A tryptophan in a loop near the end of the target's chain marks one edge of the binding site, with a cluster of glutamates nearby and a stretch of aromatic and aliphatic side chains beyond. The target is a transposase IS200-like domain-containing protein from Gimesia, possibly just one domain of it, and the binder is a 75-residue minibinder.

Target sequence: MNKRINFDDQRYVHFITFSCYGNRTCLDHDDAKRRVLGALNHEILRHSATCVGFVIMPDHVHSLIWFKEPGELSAFIRDWKRSSSRSIKQFLQNHSEYAKNFQSADPLWQKRYYSFEIETEEKIEEKLTYMHMNPVKKGLVENIMDWRWSSARYYVSGKSVGVPIGWPRM

Starting binder: RESDADEILRRILYLFRYLYYQKNGSSKKPTLTSSVVDRMTLKEFKEKIKKHGGPDDEIYKELIKLFRKYKALRR

Co-folded model of the target and the binder:
């Protein structure tokens, strides 16, 4: 039994993950990552969502997202995956060298996503550090500031990161 | 102006956790909360960073700058 009493108007931050089909590195091109980020920005606006943080890895994404209204998560993720897939497939059509490494009939994204609710600001902060460290742990960069495809530059130096970063009103 | 202070506080909490992670390889504890930051002096804050944080001078300098700015906005 869940020990915490959830008031109907309490809305938690969602930590979400979804991956490229077959765990492929479909996002190992900056233009593909840019299109994932652009789709995130678009869907944040459409859904009136709050992005607390993100990281775009070569084969998956993580994000911390909050919604003012309950029940928005699955539609948000569906829309983000759909719009990014459409945009990336257009990119692949115009970049045949990179596209050679992928089957055009396969989906871009694995069908499922993973999410869980984060109940405390402490856990939000912990997940931000984990997300921003992923590129360093994978050996893609030496410093979190060197991975332009995450929210780390906002938190460390206040720089714009391609989507507005915020926190839910608690 | 209240919004600016909240943003700066979030970045303080993030940077402290990141310095802790650099030293310890884990982003878990010790906790620095908004209420703790509100009650701390600059001297106490520097001592807490020195005790728990890694040696990244650039992040240390940014953290001190943010703490001073936060305290100024909260007065």
């Amino acid at each position: 039994m869940n020990k915490r009493i959830n008031f109907d108007d309490q809305r938690y931050v969602h930590f979400i993950t979804f991956s490229c089909y077959g765990n492929r590195t479909c996002l190992d091109h900056d233009d593909a990552k840019r299109r994932v980020l652009g789709a995130l920005n678009h869907e944040i606006l459409r859904h009136s969502a709050t992005c607390v943080g993100f990281v775009i890895m070569p084969d998956h994404v993580h994000s911390l997202i909050w919604f003012k209204e309950p029940g928005e998560l699955s539609a948000f993720i569906r829309d983000w995956k759909r719009s990014s897939s459409r945009s990336i497939k257009q990119f692949l059509q115009n970049h045949s060298e990179y596209a050679k490494n992928f089957q055009s009939a396969d989906p871009l994204w694995q069908k499922r996503y993973y999410s869980f609710e984060i109940e405390t600001e402490e856990k939000i902060e912990e997940k931000l550090t984990y997300m921003h460290m992923n590129p360093v742990k994978k050996g893609l960069v030496e410093n979190i500031m060197d991975w332009r495809w995450s929210s780390a530059r906002y938190y460390v130096s206040g720089k714009s990161v391609g989507v507005p970063i915020g926190w839910p009103r608690m | 102006r209240e919004s600016d202070a909240d943003e700066i506080l979030r970045r303080i909490l993030y940077l402290f956790r990141y310095l802790y992670y650099q030293k310890n390889g884990s982003s878990k504890k010790p906790t620095l909360t908004s209420s703790v930051v509100d009650r701390m002096t600059l001297k106490e804050f520097k001592e807490k960073i020195k005790k728990h944080g890694g040696p990244d001078d650039e992040i240390y300098k940014e953290l001190i700058k943010l703490f001073r700015k936060y305290k100024a906005l909260r007065r």

All structures and binding effects described here are predictions, and none was measured.

The binder lays its first helix across the site. R10 rests on the target's tryptophan, W167, while R11 hydrogen-bonds to the backbone of Y155 and V156, and R17 pairs with E125. Y14, L15, Y18 and Y21 cover the more hydrophobic surface. Throughout, residues numbered up to 75 are the binder's, and those above 120 are the target's. Each mutant is built from the best design so far and compared with it, and its edits are kept only if it comes out ahead.

What do L13→A, R17→V and Y18→A do to the first helix? Together they are computed to be highly unfavorable, and the binder cannot be placed reliably. L13 only grazed E125, but R17 formed a salt bridge with it and Y18 lay against M133 and I144. Short side chains probably cannot replace those contacts, though no edit is tested alone.

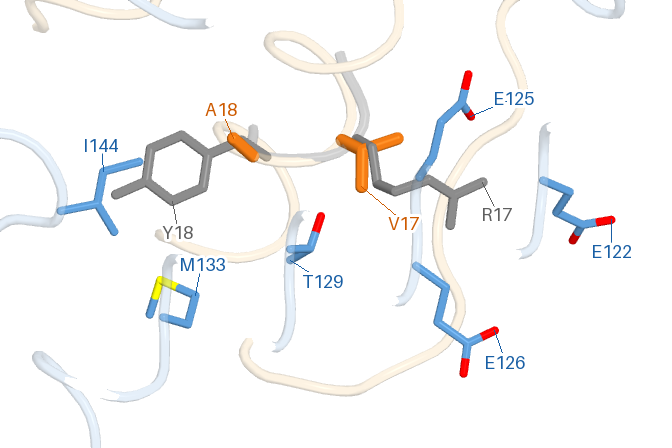
R17→V and Y18→A near target E125, E126, M133 and I144, with old side chains gray, new ones orange and target residues blue. The close-ups each come from a single predicted structure, whose polar contacts are dashed; the text goes by what most predictions agree on, which may be fewer bonds.

How does the same helix respond to R11→L and R17→L? The modelled interface deteriorates sharply, leaving no trustworthy pose. Leucine's side chain can neither donate hydrogen bonds to the target backbone, as R11 did, nor pair with E125, as R17 did. Either loss could be responsible.

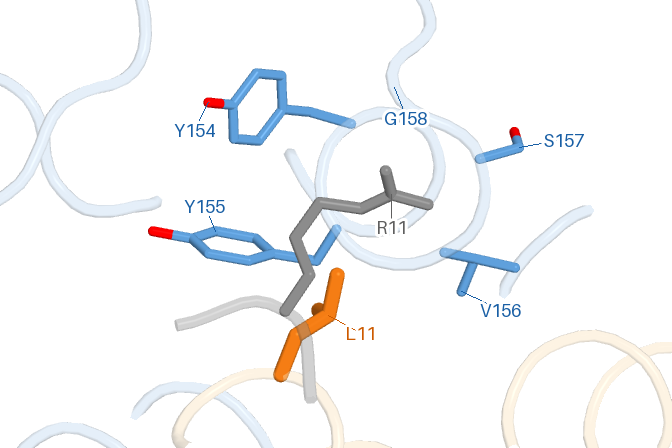
R11→L beside target residues Y154 to G158.

What follows from D6→E in the first helix, with S27→Y and T31→S in the loop after it? This mutant is superior by the score and becomes the best design so far. S27 merely brushed E126, whereas Y27 lies across T129, Y130 and M133 and takes over Y21's hydrogen bond to K137. R10 also gains salt bridges to E121 and E125. Since E6 hardly reaches R169 and S31 makes no lasting contact, the tyrosine is the likeliest contributor, but all three edits go forward together.

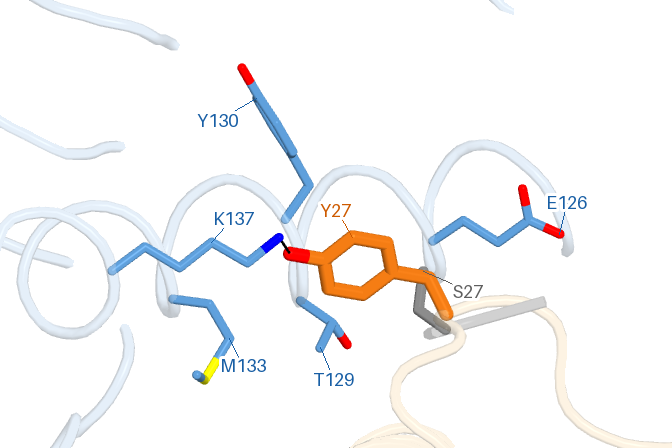
S27→Y with target E126, T129, Y130, M133 and K137.

What about Y14→F and R17→Q, in the middle of the first helix? The result is far inferior by the score. F14 stays against L128 and Y155 but lacks the hydroxyl that bonded to H132, and neutral Q17 gives up E125 for a faint contact with T129. The binder shifts and R10 loses its salt bridges, so the damage extends beyond the edited positions.

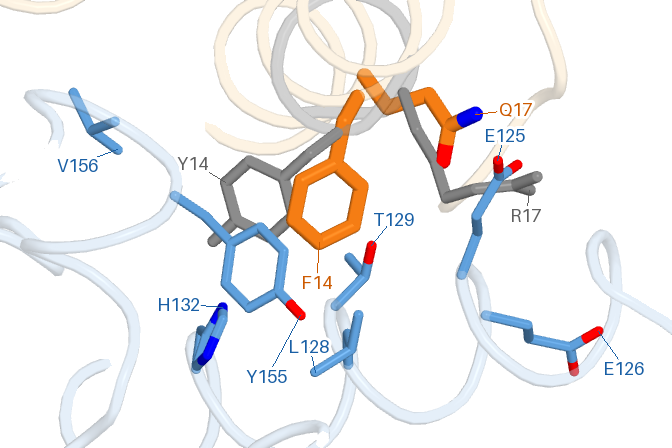
Y14→F and R17→Q among target E125, L128, T129, H132 and Y155.

Suppose Y14→V and Y18→V replace the rings on neighboring turns? The pair is computed to be unfavorable. V14 keeps L128 and Y155 but loses H132, while V18 keeps I144 but loses M133. R10's salt bridges also disappear. The valines seem to cover too little surface between them.

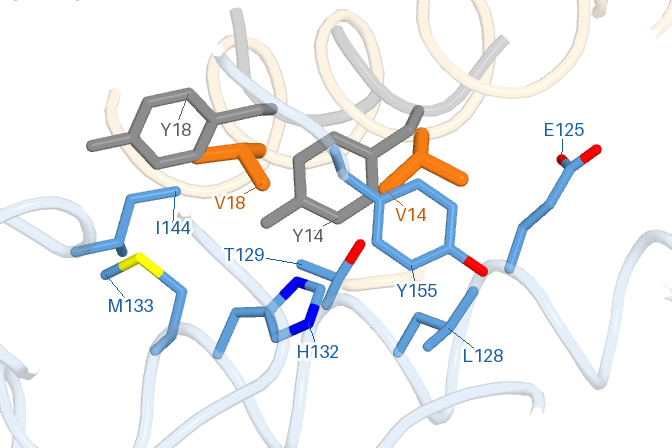
Y14→V and Y18→V facing target L128, H132, M133, I144 and Y155.

How do E7→V and L15→K fare, both in the first helix? Here the modelled interface deteriorates greatly. Position 7 only skims Y154 either way. K15 trades leucine's nonpolar contact with V156 for a hydrogen bond to its backbone, and R11 loses its bonds to the backbone of Y154 and Y155. The lysine may be competing with R11 for the same stretch of carbonyls.

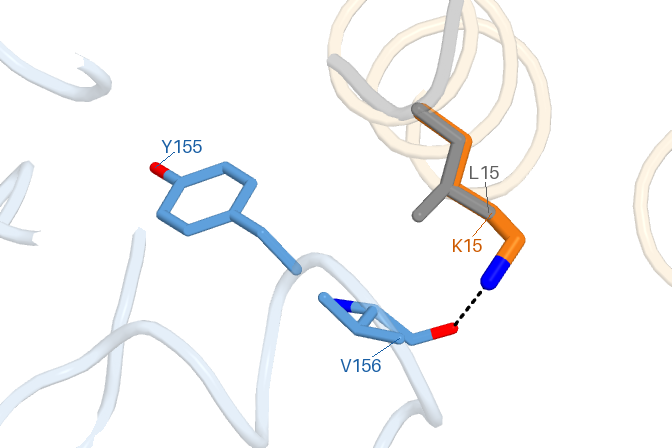
L15→K next to target Y155 and V156.

What happens with R10→W, Y14→M and Y18→L along one face of the helix? By the score, this mutant is much inferior. W10 still touches E121, E125 and W167 but forms no salt bridge. M14 loses H132, L18 keeps M133 and I144, and the binder moves. Added hydrophobic contact apparently does not make up for the lost polar pairing.

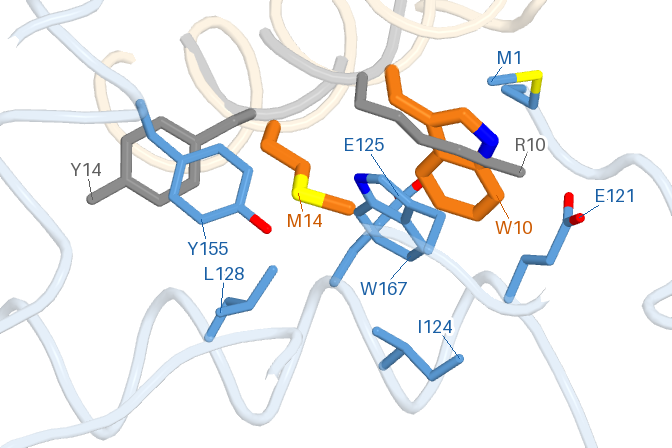
R10→W and Y14→M near target E121, E125, L128, Y155 and W167.

And Y14→S, combined with E62→D in the fourth helix? A strongly unfavorable effect is computed, with no dependable placement of the binder. E62 had only a marginal contact with V156, so suspicion falls on S14, which retains a hydroxyl but offers little bulk to L128 and Y155.

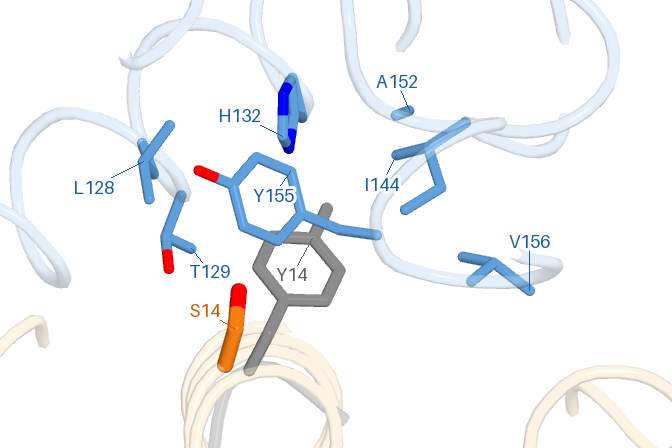
Y14→S opposite target L128, H132 and Y155.

Where do R10→N in the helix and K29→V in the loop lead? The modelled interface deteriorates. N10 remains on W167 but has no charge to pair with E121 and E125. V29 gives up only a glancing contact with E122, making the lost salt bridges the more plausible cause.

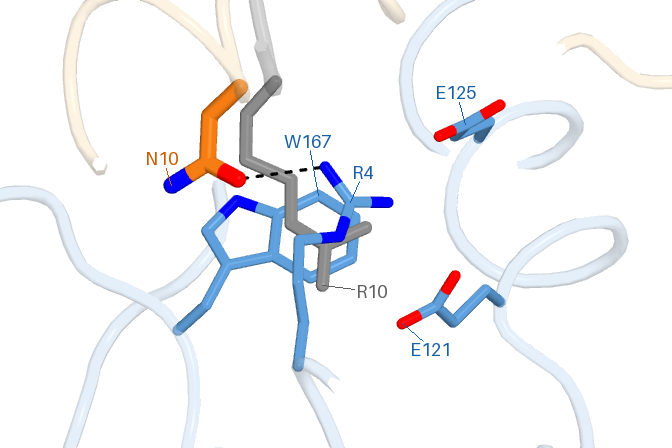
R10→N with target E121, E125 and W167.

What if R10→H and L13→K in the first helix accompany E58→K in the fourth? The score is essentially unchanged, so the edits are not kept. H10 touches E121 and W167 without salt bridges, but K13, previously a leucine resting on E125, now pairs with E121 and E125. K58 stays clear of the target. This suggests that the acidic patch can take its positive partner from either helical turn.

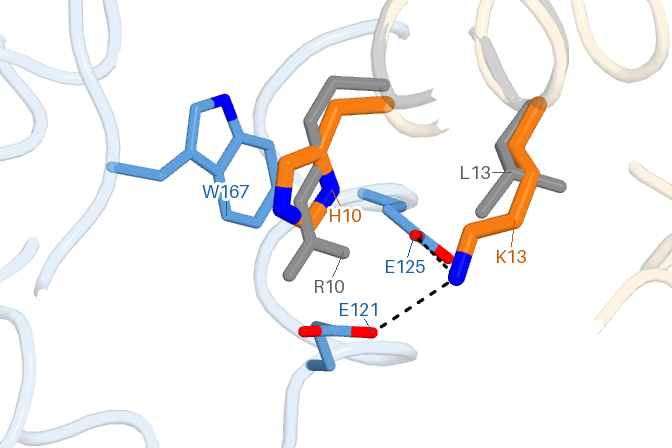
R10→H and L13→K beside target E121, E125 and W167.

What comes of E7→Y, R17→G and Y18→K in the first helix? They are computed to be very unfavorable, and no credible complex emerges. E7 had little contact to lose. Glycine, however, removes R17's salt bridge and tends to loosen helices, while lysine brings a charge toward nonpolar M133 and I144. Their separate effects are unknown.

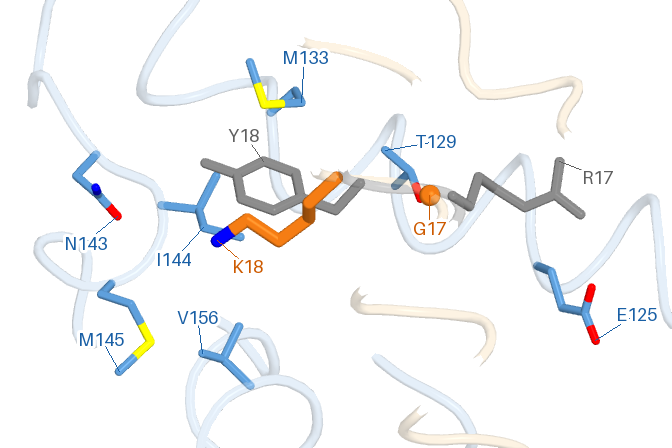
R17→G and Y18→K laid onto the earlier design's pose, near target E125, M133 and I144.

How does L13→Y in the helix combine with Y27→V in the loop? The modelled interface holds about level, and the best design so far stands. Y13 leans on E125 as leucine did. V27 loses M133 and the bond to K137, but keeps T129 and Y130 and adds E126. Covering this surface may matter more than the hydrogen bond, unless Y13 masks a cost.

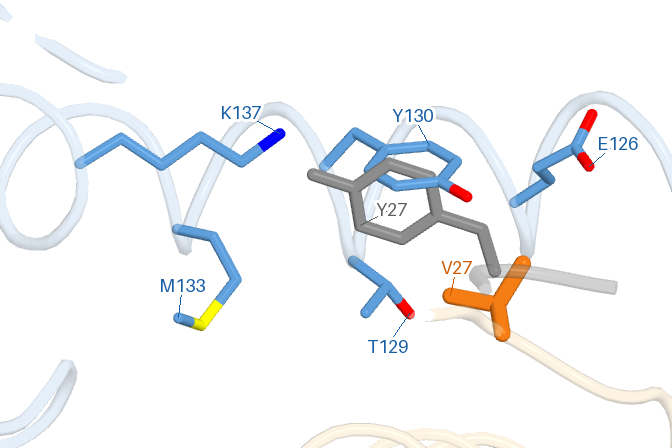
Y27→V against target E126, T129, Y130, M133 and K137.

What is the effect of Y18→D in the helix, with Y27→W and K29→Y in the loop? The mutant proves vastly inferior by the score, and its position on the target is unresolved. Aspartate is a poor chemical match for M133 and I144, where Y18 sat. The larger loop residues might also crowd the surface around Y130, so the cause stays open.

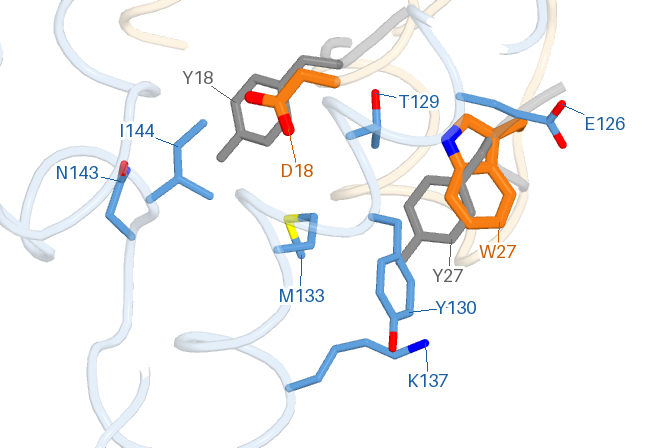
Y18→D and Y27→W near target T129, Y130, M133, K137 and I144.

How does the first helix take E6→R and Y18→P? The modelled interface deteriorates severely, and no convincing pose remains. Proline removes the ring that met M133 and I144 and cannot donate a helical backbone hydrogen bond. R6 might also repel R169, which E6 lightly touched.

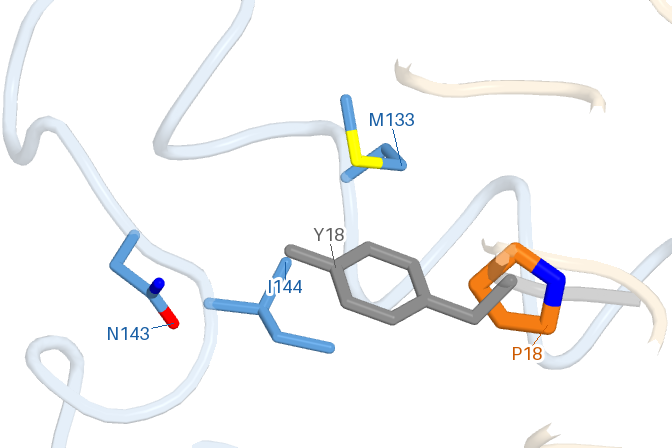
Y18→P by target M133, N143 and I144.

What about E7→R in the first helix and E62→V in the fourth? This pair is computed to be favorable, and the mutant takes over as the best design so far. Old and new residues alike only graze the target, at Y154 and V156 respectively, and R11 loses its contact with S157. The contacts do not explain the gain. Removing negative charge may suit a site rich in glutamate, but that is conjecture.

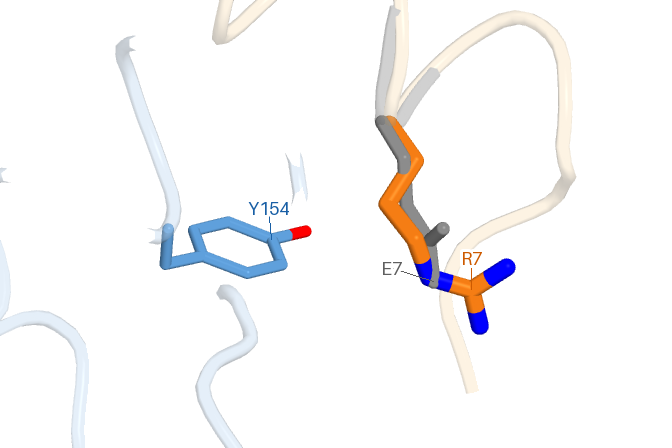
E7→R beside target Y154.

What does Y14→V do when paired with I59→L in the fourth helix? Its computed effect is about neutral, and neither edit is retained. V14 again holds L128 and Y155 while losing H132, and position 59 stays off the target. E6 gains a salt bridge to R169 and L15 reaches Y155, perhaps compensating. The H132 bond thus looks dispensable here, hinting that the earlier losses involving position 14 owed something to the accompanying edits or the particular replacement.

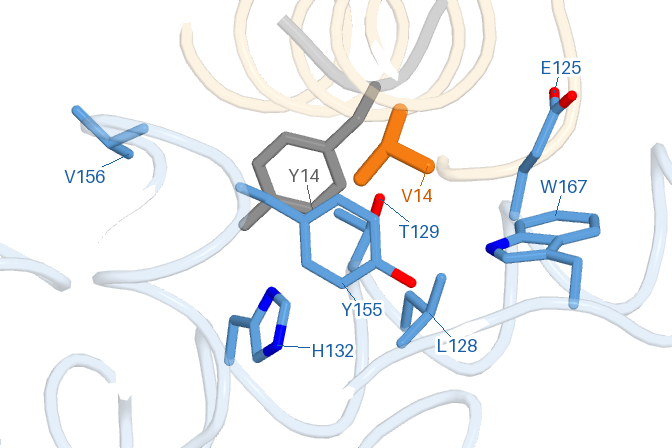
Y14→V among target L128, H132 and Y155.

How do Y18→V in the first helix, K28→G in the loop and D38→K in the second helix perform? The outcome is inferior by the score. Y18 sat against I144, whereas V18 scarcely reaches it or T129. G28 drops a weak contact with E126, and position 38 makes no stable contact before or after. Both mutants with V18 lose ground, suggesting that valine is too short here, though a more flexible loop could contribute.

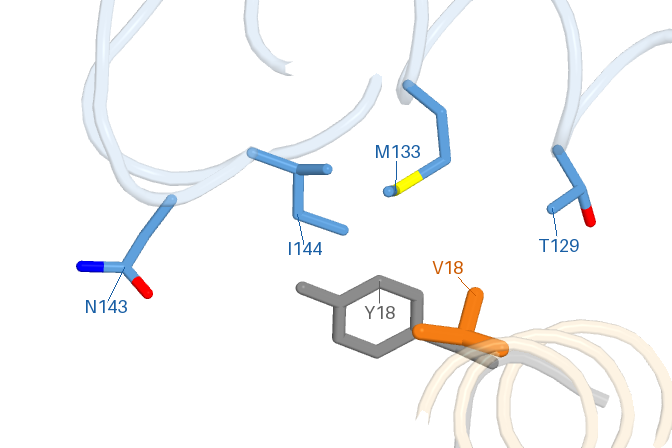
Y18→V facing target T129, M133 and I144.

What results from R11→K and L15→R in the first helix, with S31→A in the loop? The modelled interface deteriorates drastically, and the binder has no well-defined pose. Lysine keeps R11's charge but lacks the broad guanidinium group suited to bonding along the backbone of Y154, Y155 and V156. R15 puts a charge where leucine met V156. S31 had no regular target contact, so the helix edits are the likelier causes.

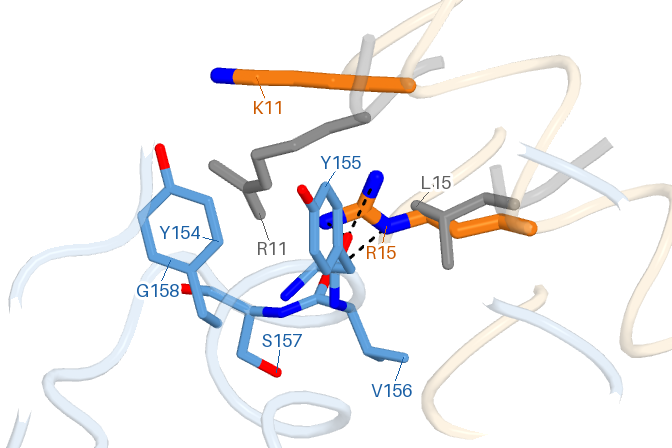
R11→K and L15→R alongside target residues Y154 to G158.

The best design overall carries D6→E, E7→R, S27→Y, T31→S and E62→V. It is superior to the start by the score, and its interface is predicted with confidence.

Final binder: RESDAERILRRILYLFRYLYYQKNGSYKKPSLTSSVVDRMTLKEFKEKIKKHGGPDDEIYKVLIKLFRKYKALRR

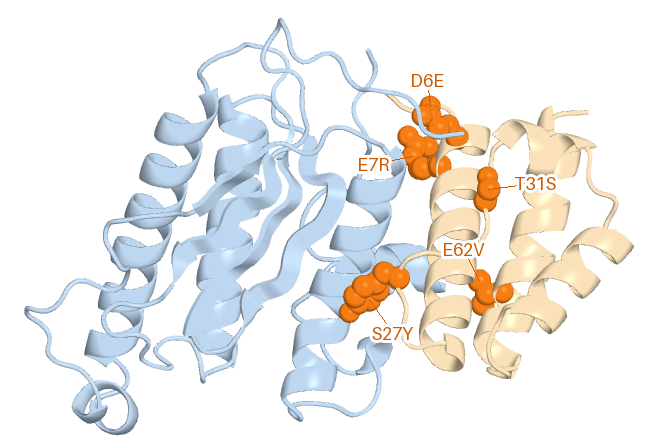
The final complex, with the target pale blue, the binder pale orange and side chains that differ from the start as orange spheres.

The predictions favor a helix that matches each part of this site, although the combined edits leave individual contributions uncertain. Target E121, E122 and E125 call for positive partners: arginine at 17, and arginine at 10, where it also covers W167, or possibly lysine at 13 instead. The backbone of Y154 to V156 favors arginine at 11, with nonpolar leucine at 15 against V156.

The hydrophobic surface favors tyrosine at 18 on I144, with Y21 on M133. Position 14 needs to cover L128 and Y155, using tyrosine or, in one setting, valine. In the loop, tyrosine or perhaps valine at 27 extends the interface over T129 and Y130. The models argue against stripping positive charge from the acidic patch, replacing R11, putting a positive charge at 15 or serine at 14, and placing small, charged or helix-breaking residues at 18.